User: What surface of the target does this nanobody cover? The target is a DUF3168 domain-containing protein from Deinococcus.

Target sequence: MKQPTPLQLREAVEAALRDGDVTPGTYTWPNGAQTPALYTGDPPEGVTVTGLEVLIPATPDSDVISTFAGAITIDRYPIRAVAHDGQSLTPFFTALASAFRSVAAPQVLQATDRYPDQILVTVTP

Starting nanobody: QLQLVESGGGLVQAGGSMRLSCAASRNIVNYDMGWHRQAPGKQRELVAKIDDDGTDYADSVKGRFTISRDNTKNTVYLQMNSLKVEDTAVYYCAAKLGFLIRPYWGQGTQVTVSS

In silico complex, binder last:
């Protein structure tokens, strides 16, 4: 019932990674600006990405469960980690599993040109 | 990042009263809030908590301490009455989201109760 706001989820992920000594890589934008490769919502276009990219959903995958007291919504947040430089994604999973109470086993996804090495780690508030 | 800043601690005589405040840098509506304390040489212990289901207190402070929250000010309070020397400790504010294992902590405020 107490669902995180997008900002609360983002800050929780950032804290989990920091506590686990996991550092996001770098977005280099077309104007040359560099920011950490951690983003909420649809992946940014036109950036060059190095290292670990972390993509946080803006909206959850929701299930509605009927109970005697009414409907309960269960929100799931699949967080995507992409290794752009061949690094292991196990530290990312470990960092989230150490911080979040309910973390599903990582789902390994097929590589694409945009996502050369990727997993989903789903957290359930 | 959520930041918590405690205030209101200090020196007080036994039998006295003191009110601690914890100001949060973000809206705290979704957080379970609490006060913990740590006396020298002892483990940190829960003193009081407040969530959607109500309040709960350590046995050693029931009837003397009251936790409350003002969500419009992003602030949590601990009213401490009938203070005893054994209440001397550093008091920490904690904020916890239910899906996280660990709370966010403040830096603490010293409460010293003299006889």
């Amino acid at each position: 019932m107490k669902q995180p706001t997008p900002l609360q989820l983002r800050e929780a992920v950032e804290a989990a990674l920091r506590d686990g000594d996991v550092t996001p890589g770098t977005y280099t934008w077309p104007n040359g600006a560099q920011t950490p490769a951690l983003y909420t919502g649809d992946p940014p276009e036109g950036v060059t990405v190095t290292g670990l990219e972390v993509l946080i959903p803006a909206t959850p995958d929701s299930d509605v469960i009927s109970t005697f007291a009414g409907a309960i919504t269960i929100d799931r947040y699949p967080i995507r980690a992409v290794a752009h430089d061949g690094q292991s994604l196990t530290p990312f999973f470990t960092a989230l599993a150490s911080a979040f109470r309910s973390v599903a086993a990582p789902q390994v996804l097929q590589a694409t040109d945009r996502y050369p090495d990727q997993i989903l780690v789903t957290v359930t508030p | 990042q959520l930041q918590l800043v405690e205030s209101g601690g200090g020196l007080v005589q036994a039998g006295g009263s003191m009110r601690l405040s914890c100001a949060a840098s973000r809206n705290i509506v979704n957080y379970d809030m609490g006060w913990h304390r740590q006396a020298p040489g002892k483990q940190r212990e829960l003193v009081a908590k407040i969530d959607d289901d109500g309040t709960d207190y350590a046995d050693s402070v029931k009837g003397r301490f009251t936790i409350s929250r003002d969500n419009t000010k992003n602030t949590v309070y601990l009213q401490m009455n009938s203070l005893k020397v054994e209440d001397t400790a550093v008091y920490y504010c904690a904020a916890k989201l239910g899906f996280l294992i660990r709370p966010y902590w403040g830096q603490g405020t010293q409460v010293t109760v003299s006889s």

Model: It covers a helix bearing the target's Gln8, Glu11 and Ala12, the neighbouring stretch from Ser98 to Arg101, and loop residues near both chain ends, including Lys2, Pro4 and Pro125. The binder's CDR3 loop makes most of the contact, with help from CDR1 and CDR2. Numbering runs sequentially along each chain and follows no antibody scheme. All structures, and all judgments of whether binding rises, falls or holds, are computed rather than measured.

User: The binder's Gly98, in CDR3, makes a backbone hydrogen bond to the target's Arg101. After G98I, does the binder attach better?

Model: Yes, it is predicted to attach far better, and this mutant becomes the baseline. The pose shifts, and Ile98 lies against the target's Lys2, Pro4 and Pro125 without that hydrogen bond. The binder's Arg26 also moves from the target's Glu11 to Arg18. The gain probably comes from covering nonpolar proline rings that glycine cannot reach, though the shift may contribute.

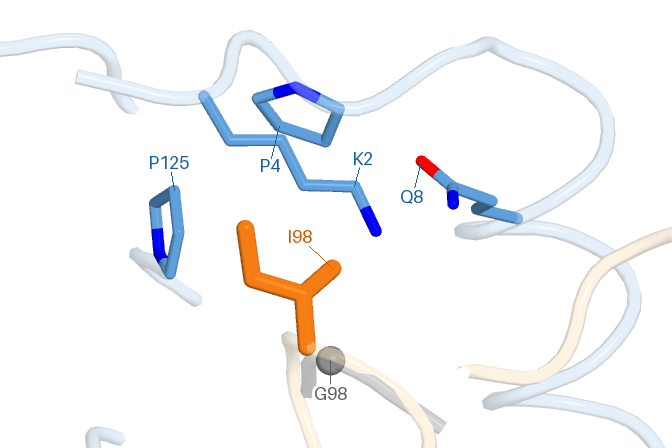
G98I near target Lys2, Pro4, Gln8 and Pro125, with the old binder laid onto the new pose, the old side chain gray, the new one orange and target residues blue. Only one of the repeated predictions is pictured each time, with dashes for its possible hydrogen bonds; a bond that most other predictions lack is treated as absent in the text.

User: Next door, the binder's Phe99 sits among the target's Pro4, Gln8, Leu9, Ala12, Tyr77, Phe100 and Val123 to Pro125, and bonds backbone to backbone with Arg101. Is F99W a help, a hindrance or neither?

Model: A hindrance, by prediction. Trp99 keeps the same partners, and the binder's Asp52 gains a salt bridge to the target's Lys2, so the contacts do not explain the decline. The larger ring may fit this mostly hydrophobic pocket less comfortably.

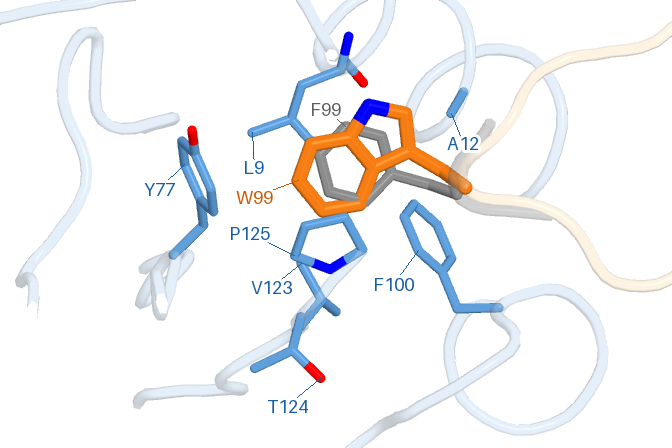
F99W among target Leu9, Tyr77, Phe100 and Pro125.

User: Does F99V, which puts a small branched side chain in place of that same ring, improve affinity?

Model: No, predicted affinity drops sharply, and no reliable pose emerges. Valine is hydrophobic, but probably too short to fill the space between the target's Leu9, Tyr77 and Phe100.

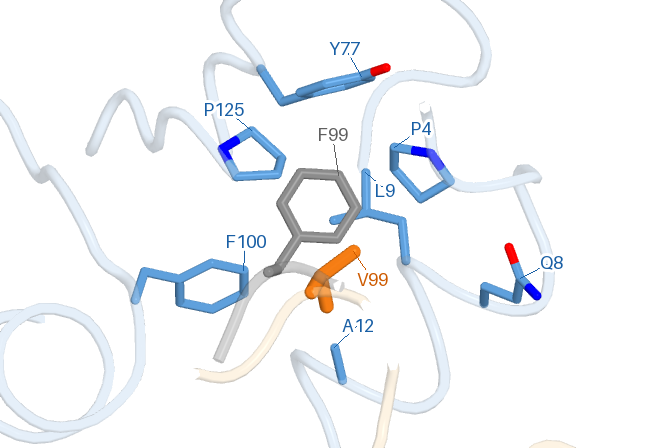
F99V with target Pro4, Leu9, Tyr77 and Phe100.

User: The binder's Leu97, in CDR3, rests on the target's Glu11 and Ala12. Would L97H make it a poorer binder?

Model: Yes, a far poorer one in the prediction, with no dependable placement on the target. A flat, polar imidazole may be a bad substitute for leucine's aliphatic surface against this helix.

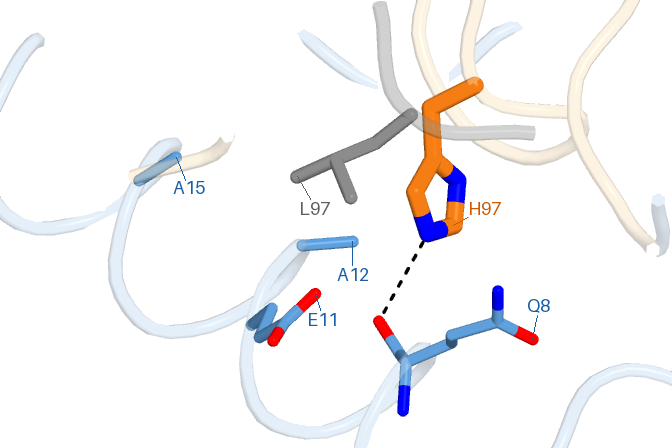
L97H beside target Gln8, Glu11, Ala12 and Ala15.

User: L97V shortens that leucine but keeps it aliphatic. Does the binder attach better?

Model: No, it is expected to attach less well. Val97 touches the target's Gln8 and Ala12 but leaves Glu11, and the binder's Arg26 stops resting on the target's Arg18. Leucine's reach seems to matter as well as its hydrophobicity.

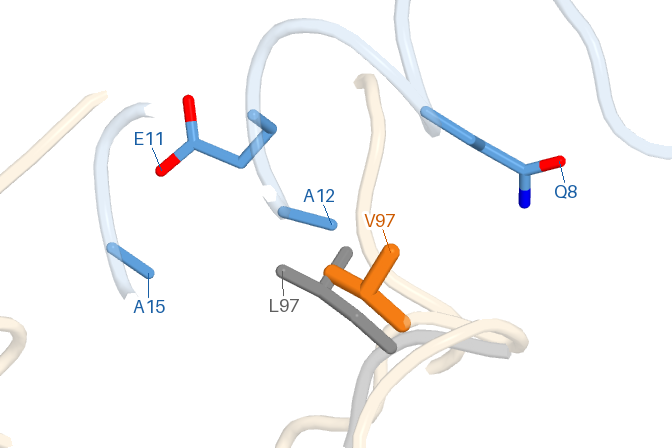
L97V beside target Gln8, Glu11, Ala12 and Ala15.

User: What is the verdict on F99L, replacing the binder's ring in the hydrophobic pocket?

Model: A predicted hindrance. Leu99 still meets the target's Pro4, Leu9, Ala12 and Pro125, but loses Tyr77, Phe100 and Val123, among others, and the backbone bond to Arg101. The binder's Tyr31 also lets go of the target's Glu11. Leucine appears to fill the pocket only partly, and new polar contacts elsewhere do not compensate.

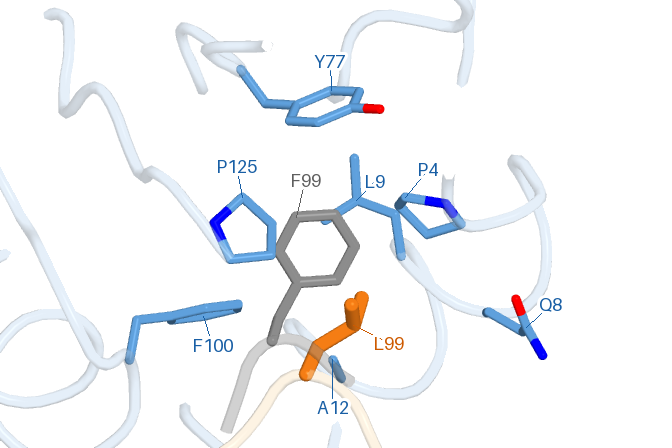
F99L with target Pro4, Leu9, Ala12, Tyr77 and Phe100.

User: The binder's Arg26, in CDR1, lies against the target's Arg18, putting like charges close together. Does R26D improve affinity?

Model: No, computed affinity drops. Asp26 makes no stable contact with the target, so reversing the charge yields no salt bridge. Contact from arginine's long side chain may be worth more than the repulsion costs.

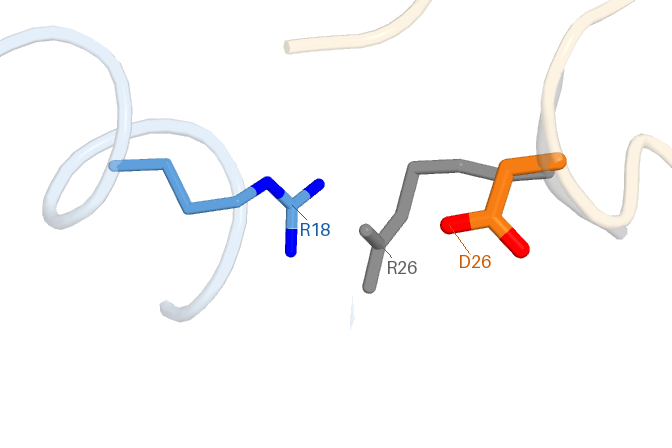
R26D with target Arg18.

User: Suppose F99I replaces the binder's pocket phenylalanine with leucine's isomer. Is this a poorer binder?

Model: Yes, a much poorer one by prediction, and its pose is uncertain. Isoleucine, like valine, branches right beside the backbone, which may suit this pocket less than leucine's more distant branch.

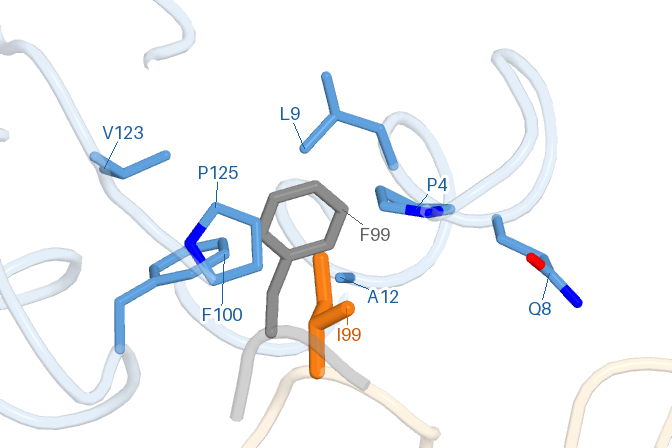
F99I with target Pro4, Leu9, Phe100 and Val123.

User: In the baseline, the binder's Tyr31, in CDR1, leans on the target's Glu11 and hydrogen bonds to it. Does the binder attach better after Y31N?

Model: No, it is modelled as attaching less well. Asn31 only grazes the target's Gln8, and the binder's Leu97 loses its hold on the helix, although its Arg26 gains a salt bridge with the target's Glu11. Asparagine can donate hydrogen bonds, but probably lacks tyrosine's reach and broad face.

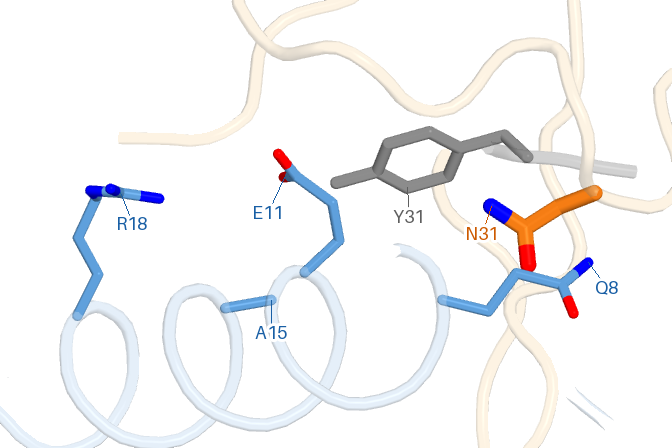
Y31N near target Gln8, Glu11, Ala15 and Arg18.

User: R26E offers a longer acid where the binder's arginine meets the target's Arg18. Help, hindrance or neither?

Model: A large hindrance, as computed. Glu26 hardly reaches the target's Arg18 and forms no salt bridge. The target's nearby Glu11 and Asp19 might disfavor either acid, but the contacts do not show why glutamate fares worse than aspartate.

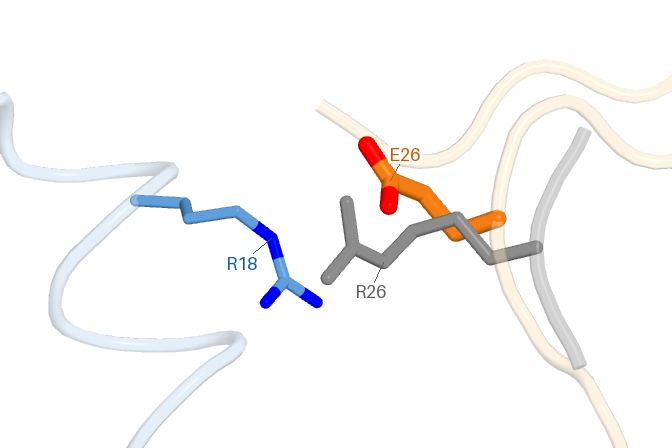
R26E with target Arg18.

User: Does F99S, exchanging the binder's pocket-filling ring for a small hydroxyl side chain, improve affinity?

Model: No, predicted affinity falls steeply, and the mutant has no trustworthy pose. Serine would presumably leave the pocket largely empty and put a polar group among nonpolar ones.

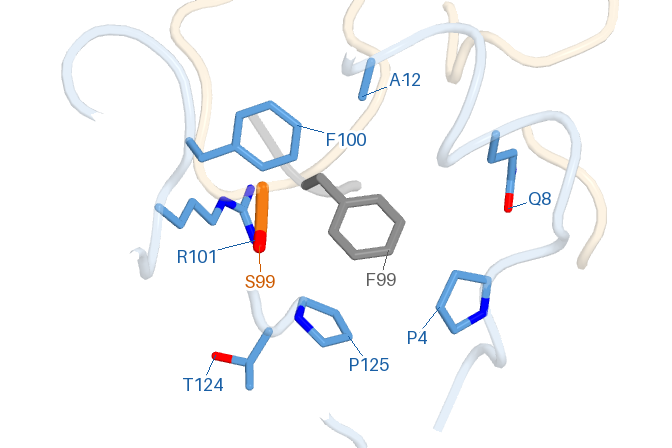
F99S laid onto the earlier design's pose, with target Pro4, Ala12, Phe100 and Pro125.

User: The binder's Leu100, in CDR3, nestles against the target's Ala12, Ala99 and Phe100. Would L100D give a poorer binder?

Model: Yes, a far poorer one is predicted, with no convincing arrangement of the complex. Aspartate would likely have to shed water to sit on this nonpolar patch, which offers its charge little in return.

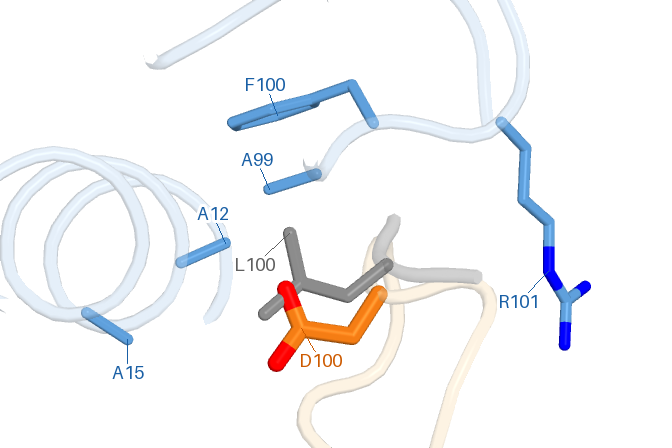
L100D laid onto the earlier design's pose, with target Ala12, Ala15, Ala99 and Phe100.

User: The binder's Ile101, also in CDR3, touches the target's Ala99, Phe100 and Arg101, and shares a backbone hydrogen bond with Ala99. Does the binder attach better after I101N?

Model: Yes, it is predicted to attach better, and I101N joins G98I in the baseline. Asn101 keeps those contacts and adds hydrogen bonds to the backbone of the target's Ser98 and Ala99. The binder's Ile98 also picks up the target's Gln8. Carbonyls at a helix end often lack partners, and an amide can probably satisfy them where isoleucine cannot.

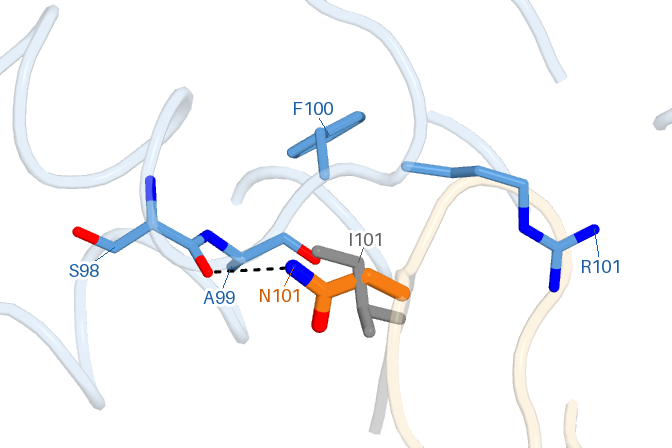
I101N beside target Ser98, Ala99, Phe100 and Arg101.

User: On this baseline, the binder's Phe99 occupies the same pocket but no longer touches the target's Gln8. What is the verdict on F99W here?

Model: A hindrance again in the prediction. Trp99 retains the pocket contacts and adds the target's Gln8. Meanwhile the binder's Ile98 comes away from the target's Pro4 and Gln8, while gaining a backbone bond to Arg101. The bulkier ring may disturb the fit of the loop.

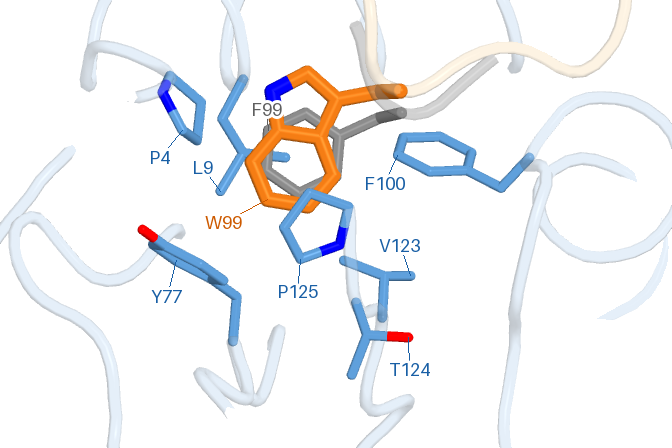
F99W among target Pro4, Leu9, Tyr77, Phe100 and Pro125.

User: The binder's Asp52, in CDR2, now only brushes the target's Gln8. Does D52L improve affinity?

Model: Yes, computed affinity improves, and the baseline now carries D52L too. Leu52 has just as little contact with the target's Gln8, and no other contact changes, so the interface offers no clear explanation. Removing a charge with no target partner at the rim is one possible benefit.

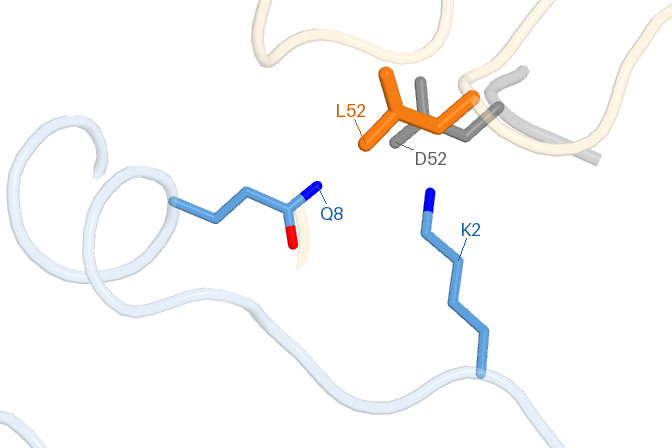
D52L near target Lys2 and Gln8.

User: Suppose L100Y is present, where the binder's leucine covers the target's Ala12, Ala99 and Phe100. Is the binder poorer?

Model: Yes, it is predicted to be much poorer. Tyr100 keeps those partners, reaches the target's Ala16 and hydrogen bonds to the backbone of Ala12 and Ala16. However, the binder's Asn30 and Tyr31 lose their hydrogen bonds to the target's Gln8 and Glu11, and its Leu97 leaves that glutamine. Making room for the ring probably loosens the grip along the helix.

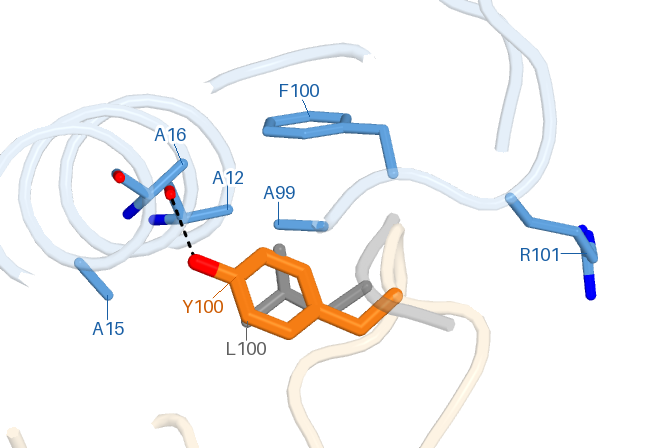
L100Y with target Ala12, Ala16, Ala99 and Phe100.

User: Y31T replaces the binder's tyrosine that holds the target's Glu11. Does this mutant attach better?

Model: No, it is expected to attach far less well. Thr31 merely skims the target's Gln8. The binder's Arg26 switches from the target's Arg18 to Glu11, and the binder's Gln1 leaves the target's Asp19. As with asparagine, a short polar side chain seems unable to do tyrosine's job.

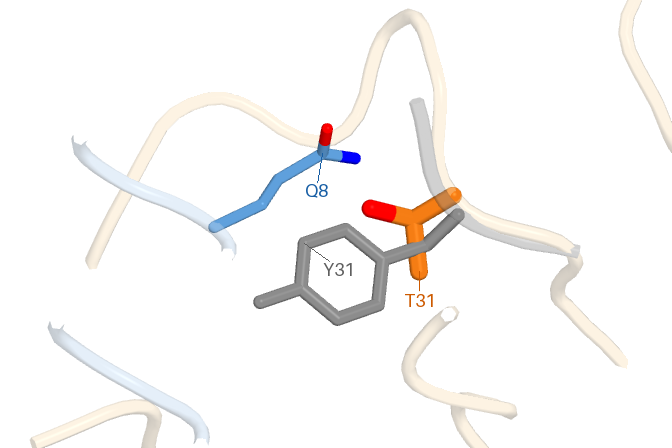
Y31T near target Gln8, with the old binder laid onto the new pose.

User: F99Y adds a hydroxyl to the binder's ring among the target's Leu9, Tyr77 and Val123. Help, hindrance or neither?

Model: A major hindrance by prediction, leaving no credible pose. The pocket may have neither room nor a hydrogen bond partner for a hydroxyl at the ring's tip.

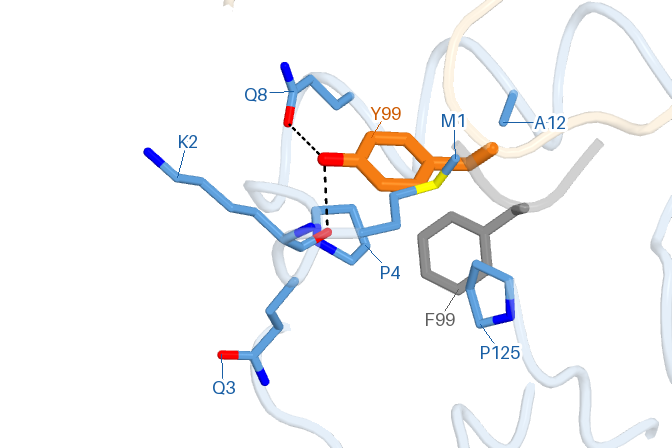
F99Y with target Met1, Lys2, Gln3, Pro4 and Pro125.

User: The binder's Leu97 now spans the target's Gln8, Glu11 and Ala12. Does L97N improve affinity?

Model: No, modelled affinity drops a long way. Asn97 hydrogen bonds to the backbone of the target's Gln8 and still touches Ala12, but leaves Glu11. The binder's Asn30, Ile98 and Tyr104 each lose a contact too. Taken with histidine and valine, this suggests the site favors both leucine's length and its nonpolar surface.

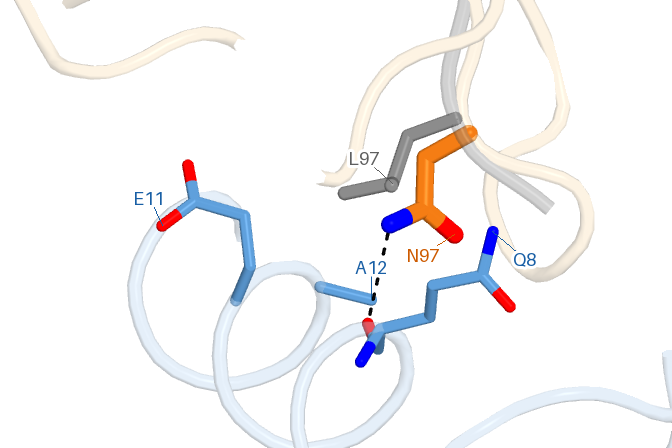
L97N beside target Gln8, Glu11 and Ala12.

User: Which design comes out best overall?

Model: The one carrying the replacements D52L, G98I and I101N. It is predicted to bind far better than the starting nanobody, and its interface is modelled with confidence.

Final sequence: QLQLVESGGGLVQAGGSMRLSCAASRNIVNYDMGWHRQAPGKQRELVAKIDLDGTDYADSVKGRFTISRDNTKNTVYLQMNSLKVEDTAVYYCAAKLIFLNRPYWGQGTQVTVSS

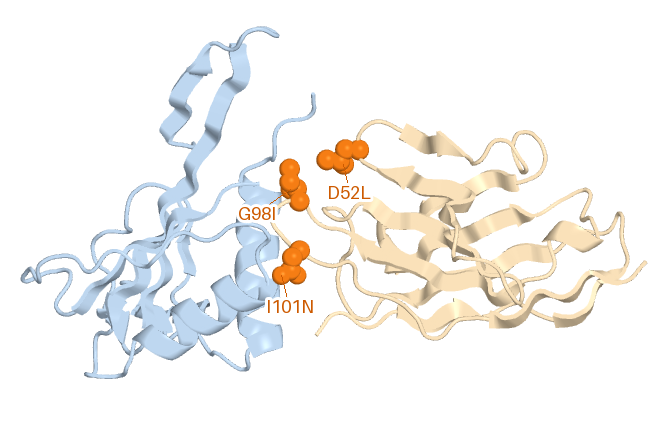
The whole final complex, with the target pale blue, the binder pale orange and the side chains that differ from the start as orange spheres.

User: What does this target want from a binder?

Model: The predictions favor a closely fitted hydrophobic run in CDR3. At its centre, the binder's Phe99 fills the pocket lined by the target's Leu9, Tyr77, Phe100 and Val123. Around it, Ile98 covers the target's Pro4 and Pro125, Leu97 lies along the helix, and Leu100 covers the target's Ala12, Ala99 and Phe100.

At the edges, they favor polar side chains that reach a specific partner: the binder's Asn101 for the target's backbone at Ser98 and Ala99, and the binder's Tyr31 for the target's Glu11. They also prefer arginine to an acid at binder position 26, and leucine to aspartate at 52, for less certain reasons.

They disfavor shrinking, enlarging or adding a hydroxyl to the binder's Phe99, as well as shorter or polar residues at 97, aspartate or tyrosine at 100, and short polar residues at 31. A new hydrogen bond is predicted to pay when the surrounding contacts survive, as with I101N, but not when they are sacrificed, as with L97N and L100Y.